Interviewer: The target is Protein takeout from Aphidinae: MSIESEAQKPIILQGLYEMNGQILILPIVGNGRCKINLEDFKLTGILQMTQLLKNGSIFLEIQDLSWKFTTSRINIKFDNLFNGNKVLGNHMNNFLNENWRELFDEMQSGFEQALSSTFIGIIQQFLNQVPLKQIFND

The starting design is a 68-residue minibinder: DRELREKIRRRAEEFMREFEEAEGDGERQMEAIKQVMLDIVIIRAMHLLKEIPREIFEIVARLAGGKQ

How does it sit?

Designer: Every structure and outcome here is computed, and none comes from an assay. The binder's long second helix lies along a largely hydrophobic surface, running from target Trp67 and Phe119 past Phe78 to Phe95. Its first helix rests against target Ile122 and Phe126.

Interviewer: The first trial makes two replacements in the second helix, p.Leu38Gln and p.Ile40Met. Leu38 touches target Ser5 and Ala7, and Ile40 touches target Phe119 and Ile122. Is that bad news for binding?

Designer: Yes, predicted binding suffers, so the start remains the working design. No reliable pose emerges. Added polarity or a more flexible side chain could loosen the packing.

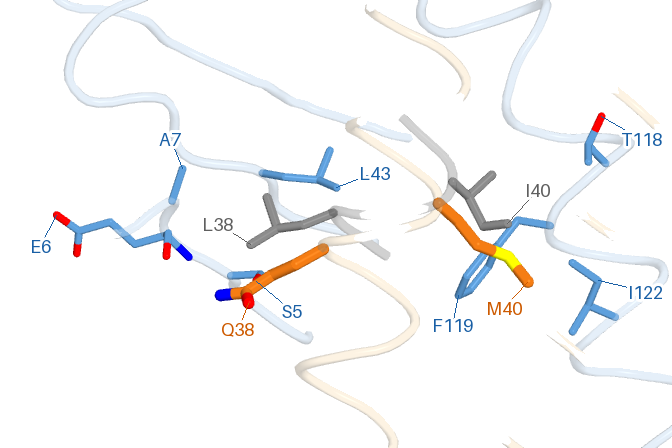
The p.Leu38Gln and p.Ile40Met variant overlaid on the earlier pose near target Ala7 and Phe119, with old side chains gray, new ones orange and target residues blue. Throughout, dashed lines are the polar contacts of just the one model drawn; a bond that most other predictions lack is treated as absent in the text.

Interviewer: Evaluate p.Ile56Lys with p.Phe57Pro. Both original residues meet target Phe78, with Ile56 also reaching target Leu103 and Met107, and Phe57 a cluster including Met19 and Ile28.

Designer: The pair is predicted to underperform the working design by a wide margin, with no dependable placement. Lysine probably buries a charge, while proline removes an aromatic ring and may distort the helix.

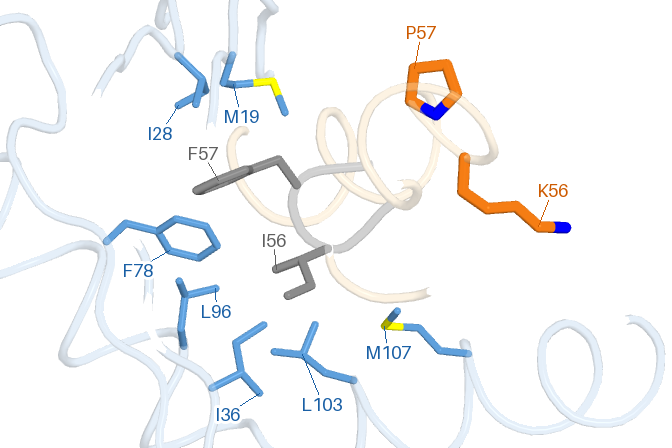
The p.Ile56Lys and p.Phe57Pro variant overlaid on the earlier pose near target Met19, Phe78 and Leu103.

Interviewer: Binder Pro53 sits against target Tyr17 and Phe78. Is binding gained or reduced with p.Pro53Val?

Designer: Gained, in the prediction, and this becomes the working design. Valine touches the same two rings. It probably helps by supplying the helical backbone hydrogen bond that proline cannot donate, while staying about as compact.

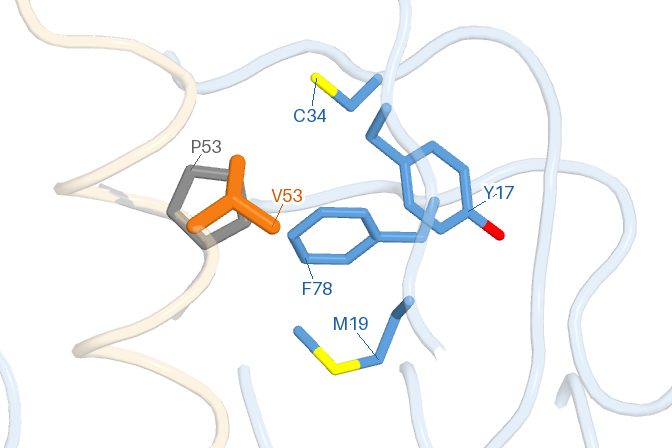
The p.Pro53Val replacement beside target Tyr17 and Phe78.

Interviewer: Take p.Val53Leu, p.Phe57Leu and p.Leu63Gln together. Val53 meets those rings, Phe57 its hydrophobic cluster, and Leu63 target Phe95 and Asn99. Improvement or regression?

Designer: A large predicted regression, without a trustworthy pose. Reshaping two neighboring hydrophobic side chains may spoil the fit, but this trial cannot apportion blame among the three.

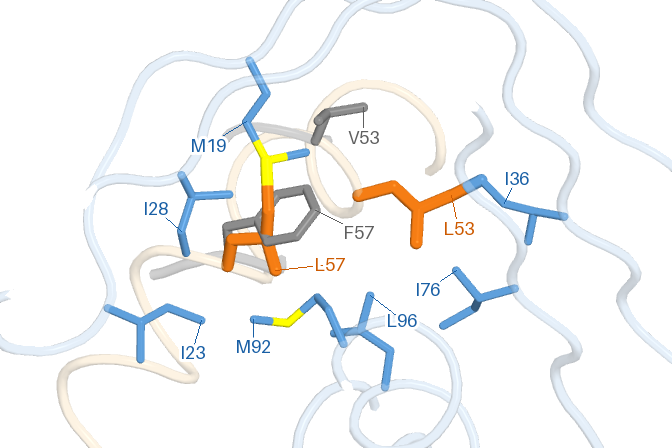
The p.Val53Leu and p.Phe57Leu replacements near target Met19, Ile28 and Met92.

Interviewer: Binder Arg62 forms a salt bridge with target Glu106. Is p.Arg62Tyr bad news?

Designer: Yes, modelled binding suffers. Tyrosine finds no lasting partner, and binder Val60 loses target Leu96. The missing charge pair is the likely cause, and arginine stays.

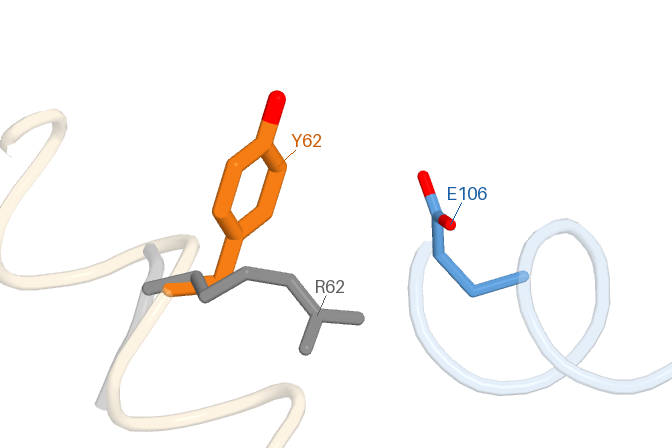
The p.Arg62Tyr replacement beside target Glu106.

Interviewer: Evaluate p.Asp25Arg, p.Asp39Glu and p.Met46Ser. Asp25, in the binder's loop, has no regular partner, Asp39 pairs with target Lys9, and Met46 touches target Leu13.

Designer: The variant is expected to fall far below the working design, and its placement is uncertain. A longer acid might misalign the salt bridge, and serine might leave a gap, though the loop's charge reversal could also matter.

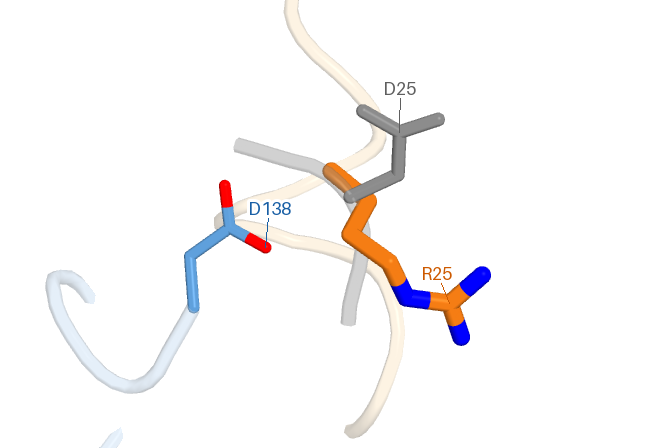
The p.Asp25Arg replacement overlaid on the earlier pose near target Asp138.

Interviewer: Arg9, in the binder's first helix, makes no consistent target contact. Is binding gained or reduced with p.Arg9Gln?

Designer: Neither; predicted binding is about unchanged, and the replacement isn't kept. Glutamine also finds no partner here, which suggests the charge is dispensable.

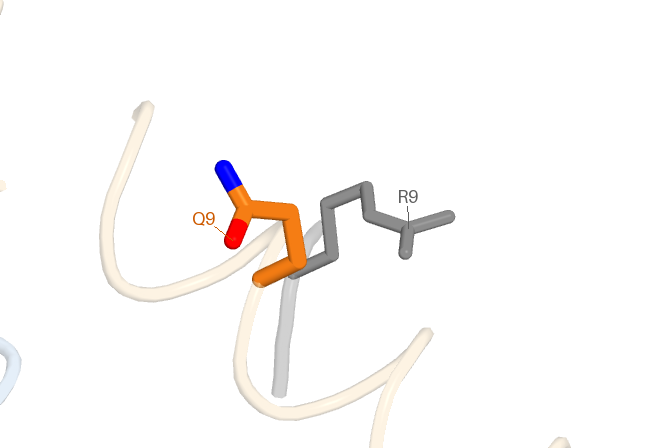
The p.Arg9Gln replacement, with no target residue close enough to draw.

Interviewer: Near the second helix's end, Ala64 just grazes target Ile23. Is p.Ala64Val an improvement or a regression?

Designer: Neither; it is predicted to perform on par, so alanine stays. Valine reaches target Ile23, Leu24 and Phe95, but binder Val60 loses target Leu96, perhaps offsetting the extra packing.

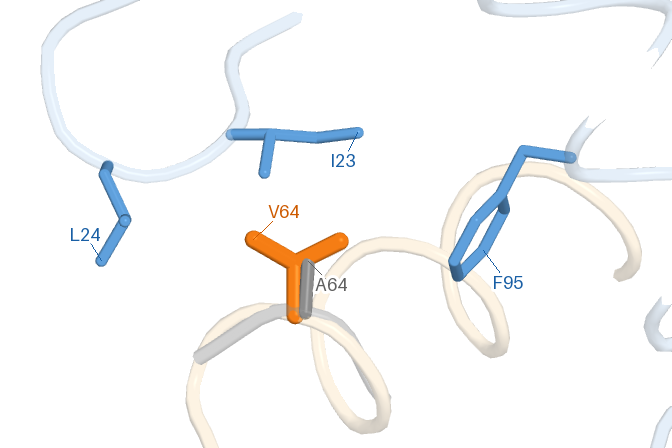
The p.Ala64Val replacement among target Ile23, Leu24 and Phe95.

Interviewer: Now p.Gly26Ser, p.Val60Ile and p.Ala61Ile. Gly26 has no stable contact, Val60 meets target Met92, Phe95 and Leu96, and Ala61 meets target Ile23. Bad news?

Designer: Yes, computed binding suffers. Ser26 gains nothing, Ile61 keeps the same partner, and Ile60 loses target Met92. The added bulk may fit poorly, though no replacement is isolated.

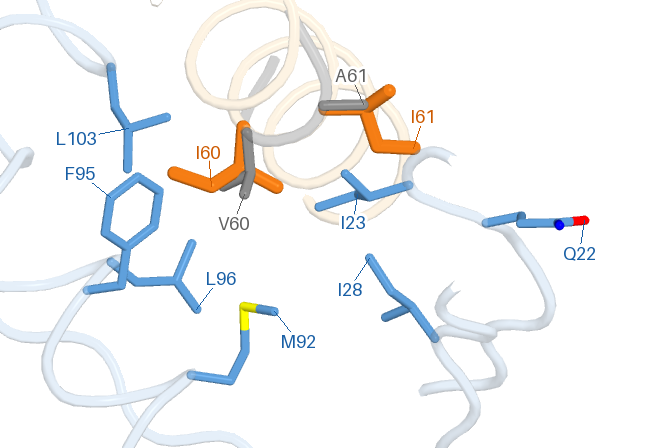
The p.Val60Ile and p.Ala61Ile replacements near target Ile23, Met92 and Phe95.

Interviewer: Evaluate p.Lys34Glu with p.Leu49His. Lys34 lies against target Glu6 and Ala7, hydrogen bonding to the former's backbone. Leu49 covers target Gly15 and Cys34.

Designer: The pair is predicted to underperform badly, with no convincing pose. Glutamate could repel target Glu6, and histidine brings a polar ring to a spot that leucine's hydrocarbon may suit better.

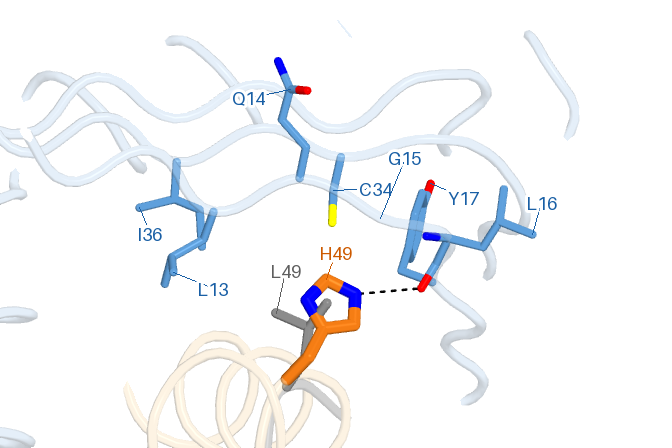
The p.Leu49His replacement near target Leu13, Gly15 and Cys34.

Interviewer: Binder Ala61 touches target Ile23. Is binding gained or reduced with p.Ala61Trp?

Designer: Reduced, by prediction, although tryptophan touches both Ile23 and Leu24 on the target. The contacts don't explain the drop; such a large ring may be awkward to accommodate.

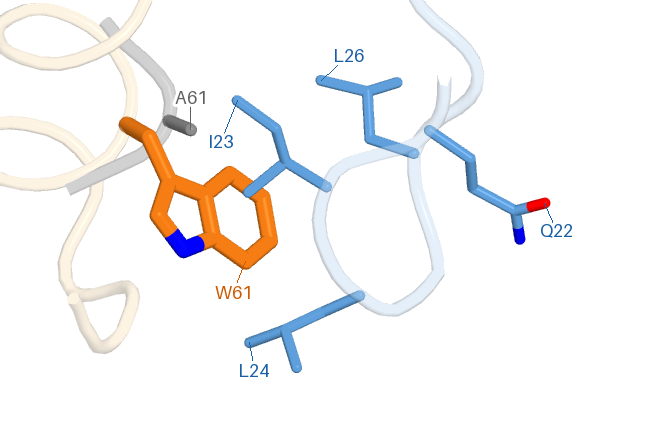
The p.Ala61Trp replacement beside target Ile23 and Leu24.

Interviewer: What about p.Val53Leu alone, where valine meets target Tyr17 and Phe78? Improvement or regression?

Designer: A large computed regression, with no settled pose, so valine stays. Leucine suits helices, which points to its longer shape crowding those rings. This replacement could be enough to explain the earlier triple that contained it.

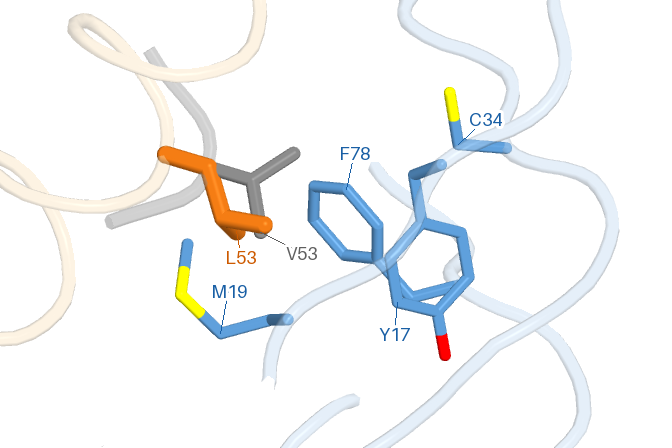
The p.Val53Leu replacement beside target Tyr17 and Phe78.

Interviewer: Next come p.Glu20Gln and p.Ile59Val. Glu20, in the first helix, has no regular partner, while Ile59 touches target Leu103, Glu106 and Met107. Is this bad news?

Designer: No, good news: predicted binding rises, and both are carried forward. Gln20 has no steady contact here, and Val59 lets go of target Met107. Elsewhere, binder Lys34 gains a backbone hydrogen bond to target Ser5 and binder Met37 reaches target Ile3, while contacts with target Ala7 and Lys9 drop away. The helix may settle differently, but neither replacement can take sole credit.

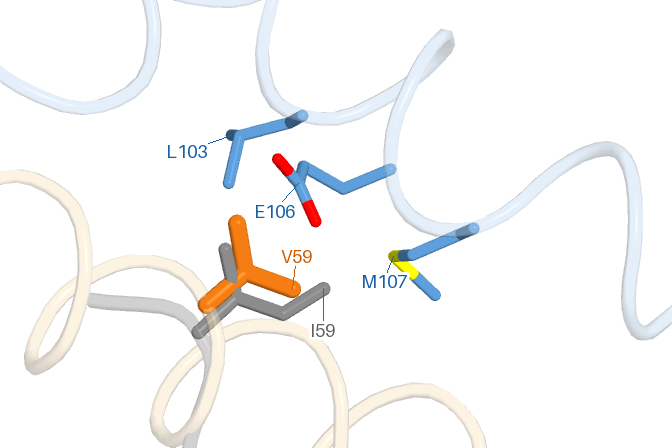
The p.Ile59Val replacement near target Leu103, Glu106 and Met107.

Interviewer: Evaluate p.Met37Ala. The methionine nestles among target Ile3, Leu43, Trp67 and Phe119.

Designer: It is expected to underperform the working design. Alanine retains only target Phe119. Binder Leu38 and Asp39 pick up contacts with target Lys9, but apparently cannot make up for a long hydrophobic side chain filling that space.

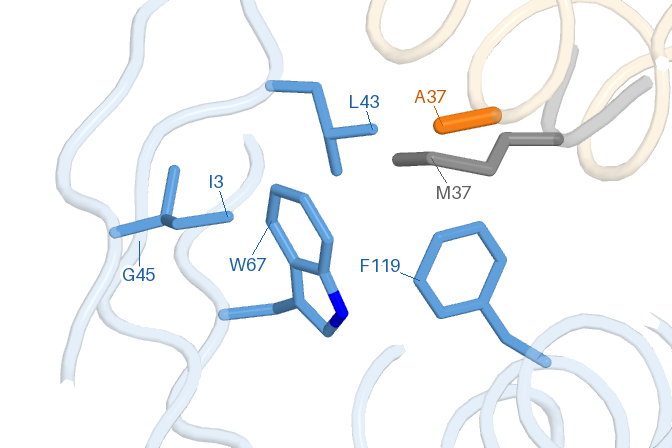
The p.Met37Ala replacement among target Ile3, Leu43, Trp67 and Phe119.

Interviewer: In the first helix, Phe15 leans on target Phe126. Is binding gained or reduced with p.Phe15Tyr?

Designer: Gained, as modelled, and tyrosine joins the working design. It keeps target Phe126, while binder Met16 gains target Gln125 and Gln129, and binder Phe19 gains target Val130. Contacts with target Leu115 and Leu81 are lost. The added hydroxyl has no evident partner, so the cause is unclear.

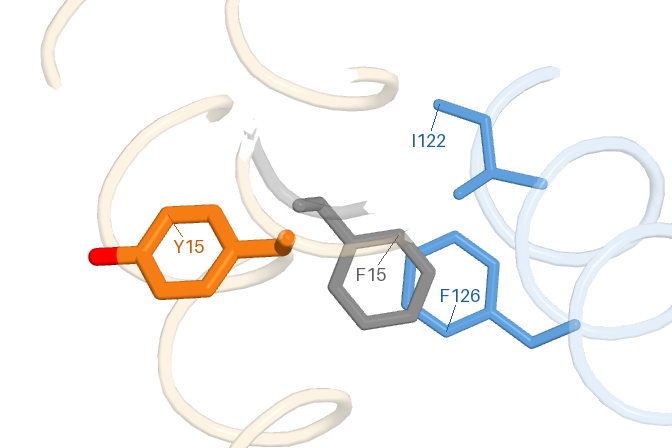
The p.Phe15Tyr replacement beside target Ile122 and Phe126.

Interviewer: Consider p.Arg9Gln, p.Met46Gln and p.Ala61Asn. Arg9 is unpartnered, Met46 touches target Leu13, and Ala61 touches target Ile23. Improvement or regression?

Designer: A predicted improvement, and all three are kept. Gln9 hydrogen bonds to target Gln125, Gln46 to the backbone of target Gln14, and Asn61 to the backbone of target Leu24 while still touching Ile23. Amides plausibly suit polar groups bordering the hydrophobic surface. Their separate shares are unknown, though p.Arg9Gln alone was neutral earlier.

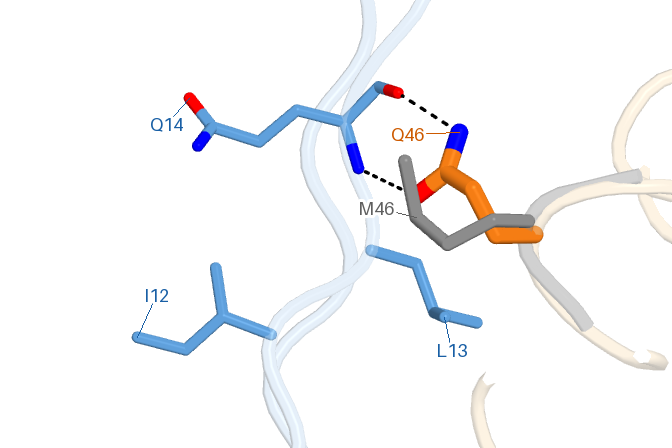
The p.Met46Gln replacement beside target Ile12, Leu13 and Gln14.

Interviewer: Binder Val36 contacts target Ile122 and Phe126. Is p.Val36Phe bad news?

Designer: Yes, predicted binding suffers. Phenylalanine keeps only target Ile122. Despite gains near the target's N-terminus, binder Ile8 and Ala12 lose packing and Gln9 loses its hydrogen bond, suggesting the ring nudges the first helix away.

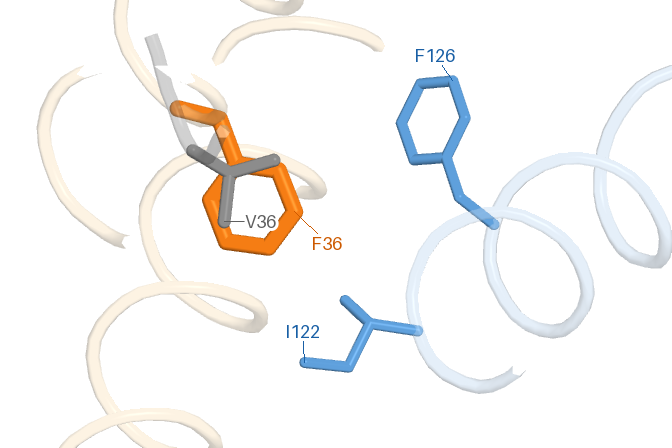
The p.Val36Phe replacement beside target Ile122 and Phe126.

Interviewer: Evaluate p.His47Asn, at a second-helix position with no persistent target contact.

Designer: It is predicted to underperform the working design. Asparagine has no partner either, so contacts offer no explanation. Its weak preference for helices might contribute.

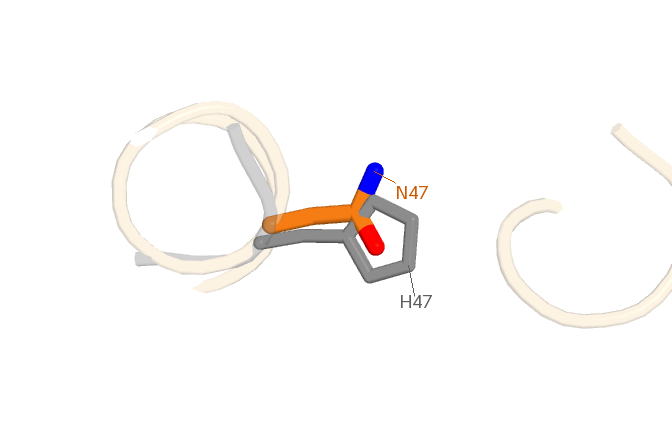
The p.His47Asn replacement, with no target residue close enough to draw.

Interviewer: Binder Tyr15 rests on target Phe126. Is binding gained or reduced with the reversal, p.Tyr15Phe?

Designer: Neither; computed binding is about unchanged, and tyrosine stays. Phenylalanine keeps the same partner, while the first helix loses some contacts and the second gains others. That casts doubt on the hydroxyl's importance in the earlier gain.

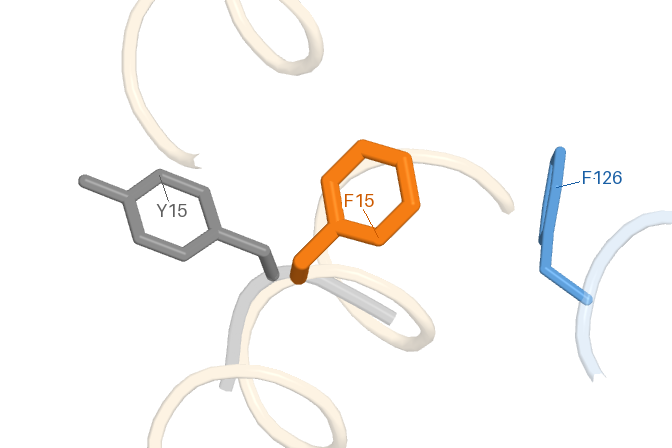
The p.Tyr15Phe replacement beside target Phe126.

Interviewer: Which design is best overall?

Designer: The one carrying p.Arg9Gln, p.Phe15Tyr, p.Glu20Gln, p.Met46Gln, p.Pro53Val, p.Ile59Val and p.Ala61Asn: DRELREKIQRRAEEYMREFQEAEGDGERQMEAIKQVMLDIVIIRAQHLLKEIVREIFEVVNRLAGGKQ

It is predicted to bind far better than the start. Its interface is confidently modelled, and there binder Gln20 also hydrogen bonds to target Gln129.

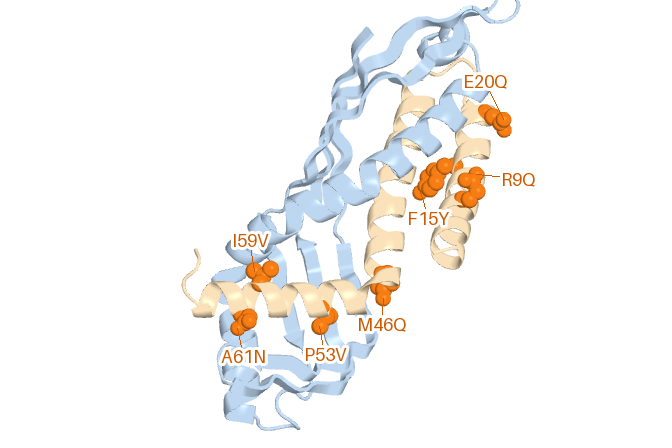
The whole final complex, with the target pale blue, the binder pale orange and side chains that differ from the start as orange spheres.

Interviewer: So what does this target want from a binder?

Designer: The predictions favor a hydrophobic helical face with carefully sized side chains: long methionine at binder position 37, and compact valine at 36 and especially 53. Leu49, Ile56 and Phe57 also appear to carry the interface, though they change only in combinations. On the first helix, either phenylalanine or tyrosine at 15 serves against target Phe126.

Around that face, they favor arginine at 62 opposite target Glu106 and, as a group, hydrogen-bonding amides at 9, 46 and 61. They argue against leucine at 53, large rings at 36 or 61, alanine at 37 and asparagine at 47, and probably against charge or proline within the hydrophobic stretch.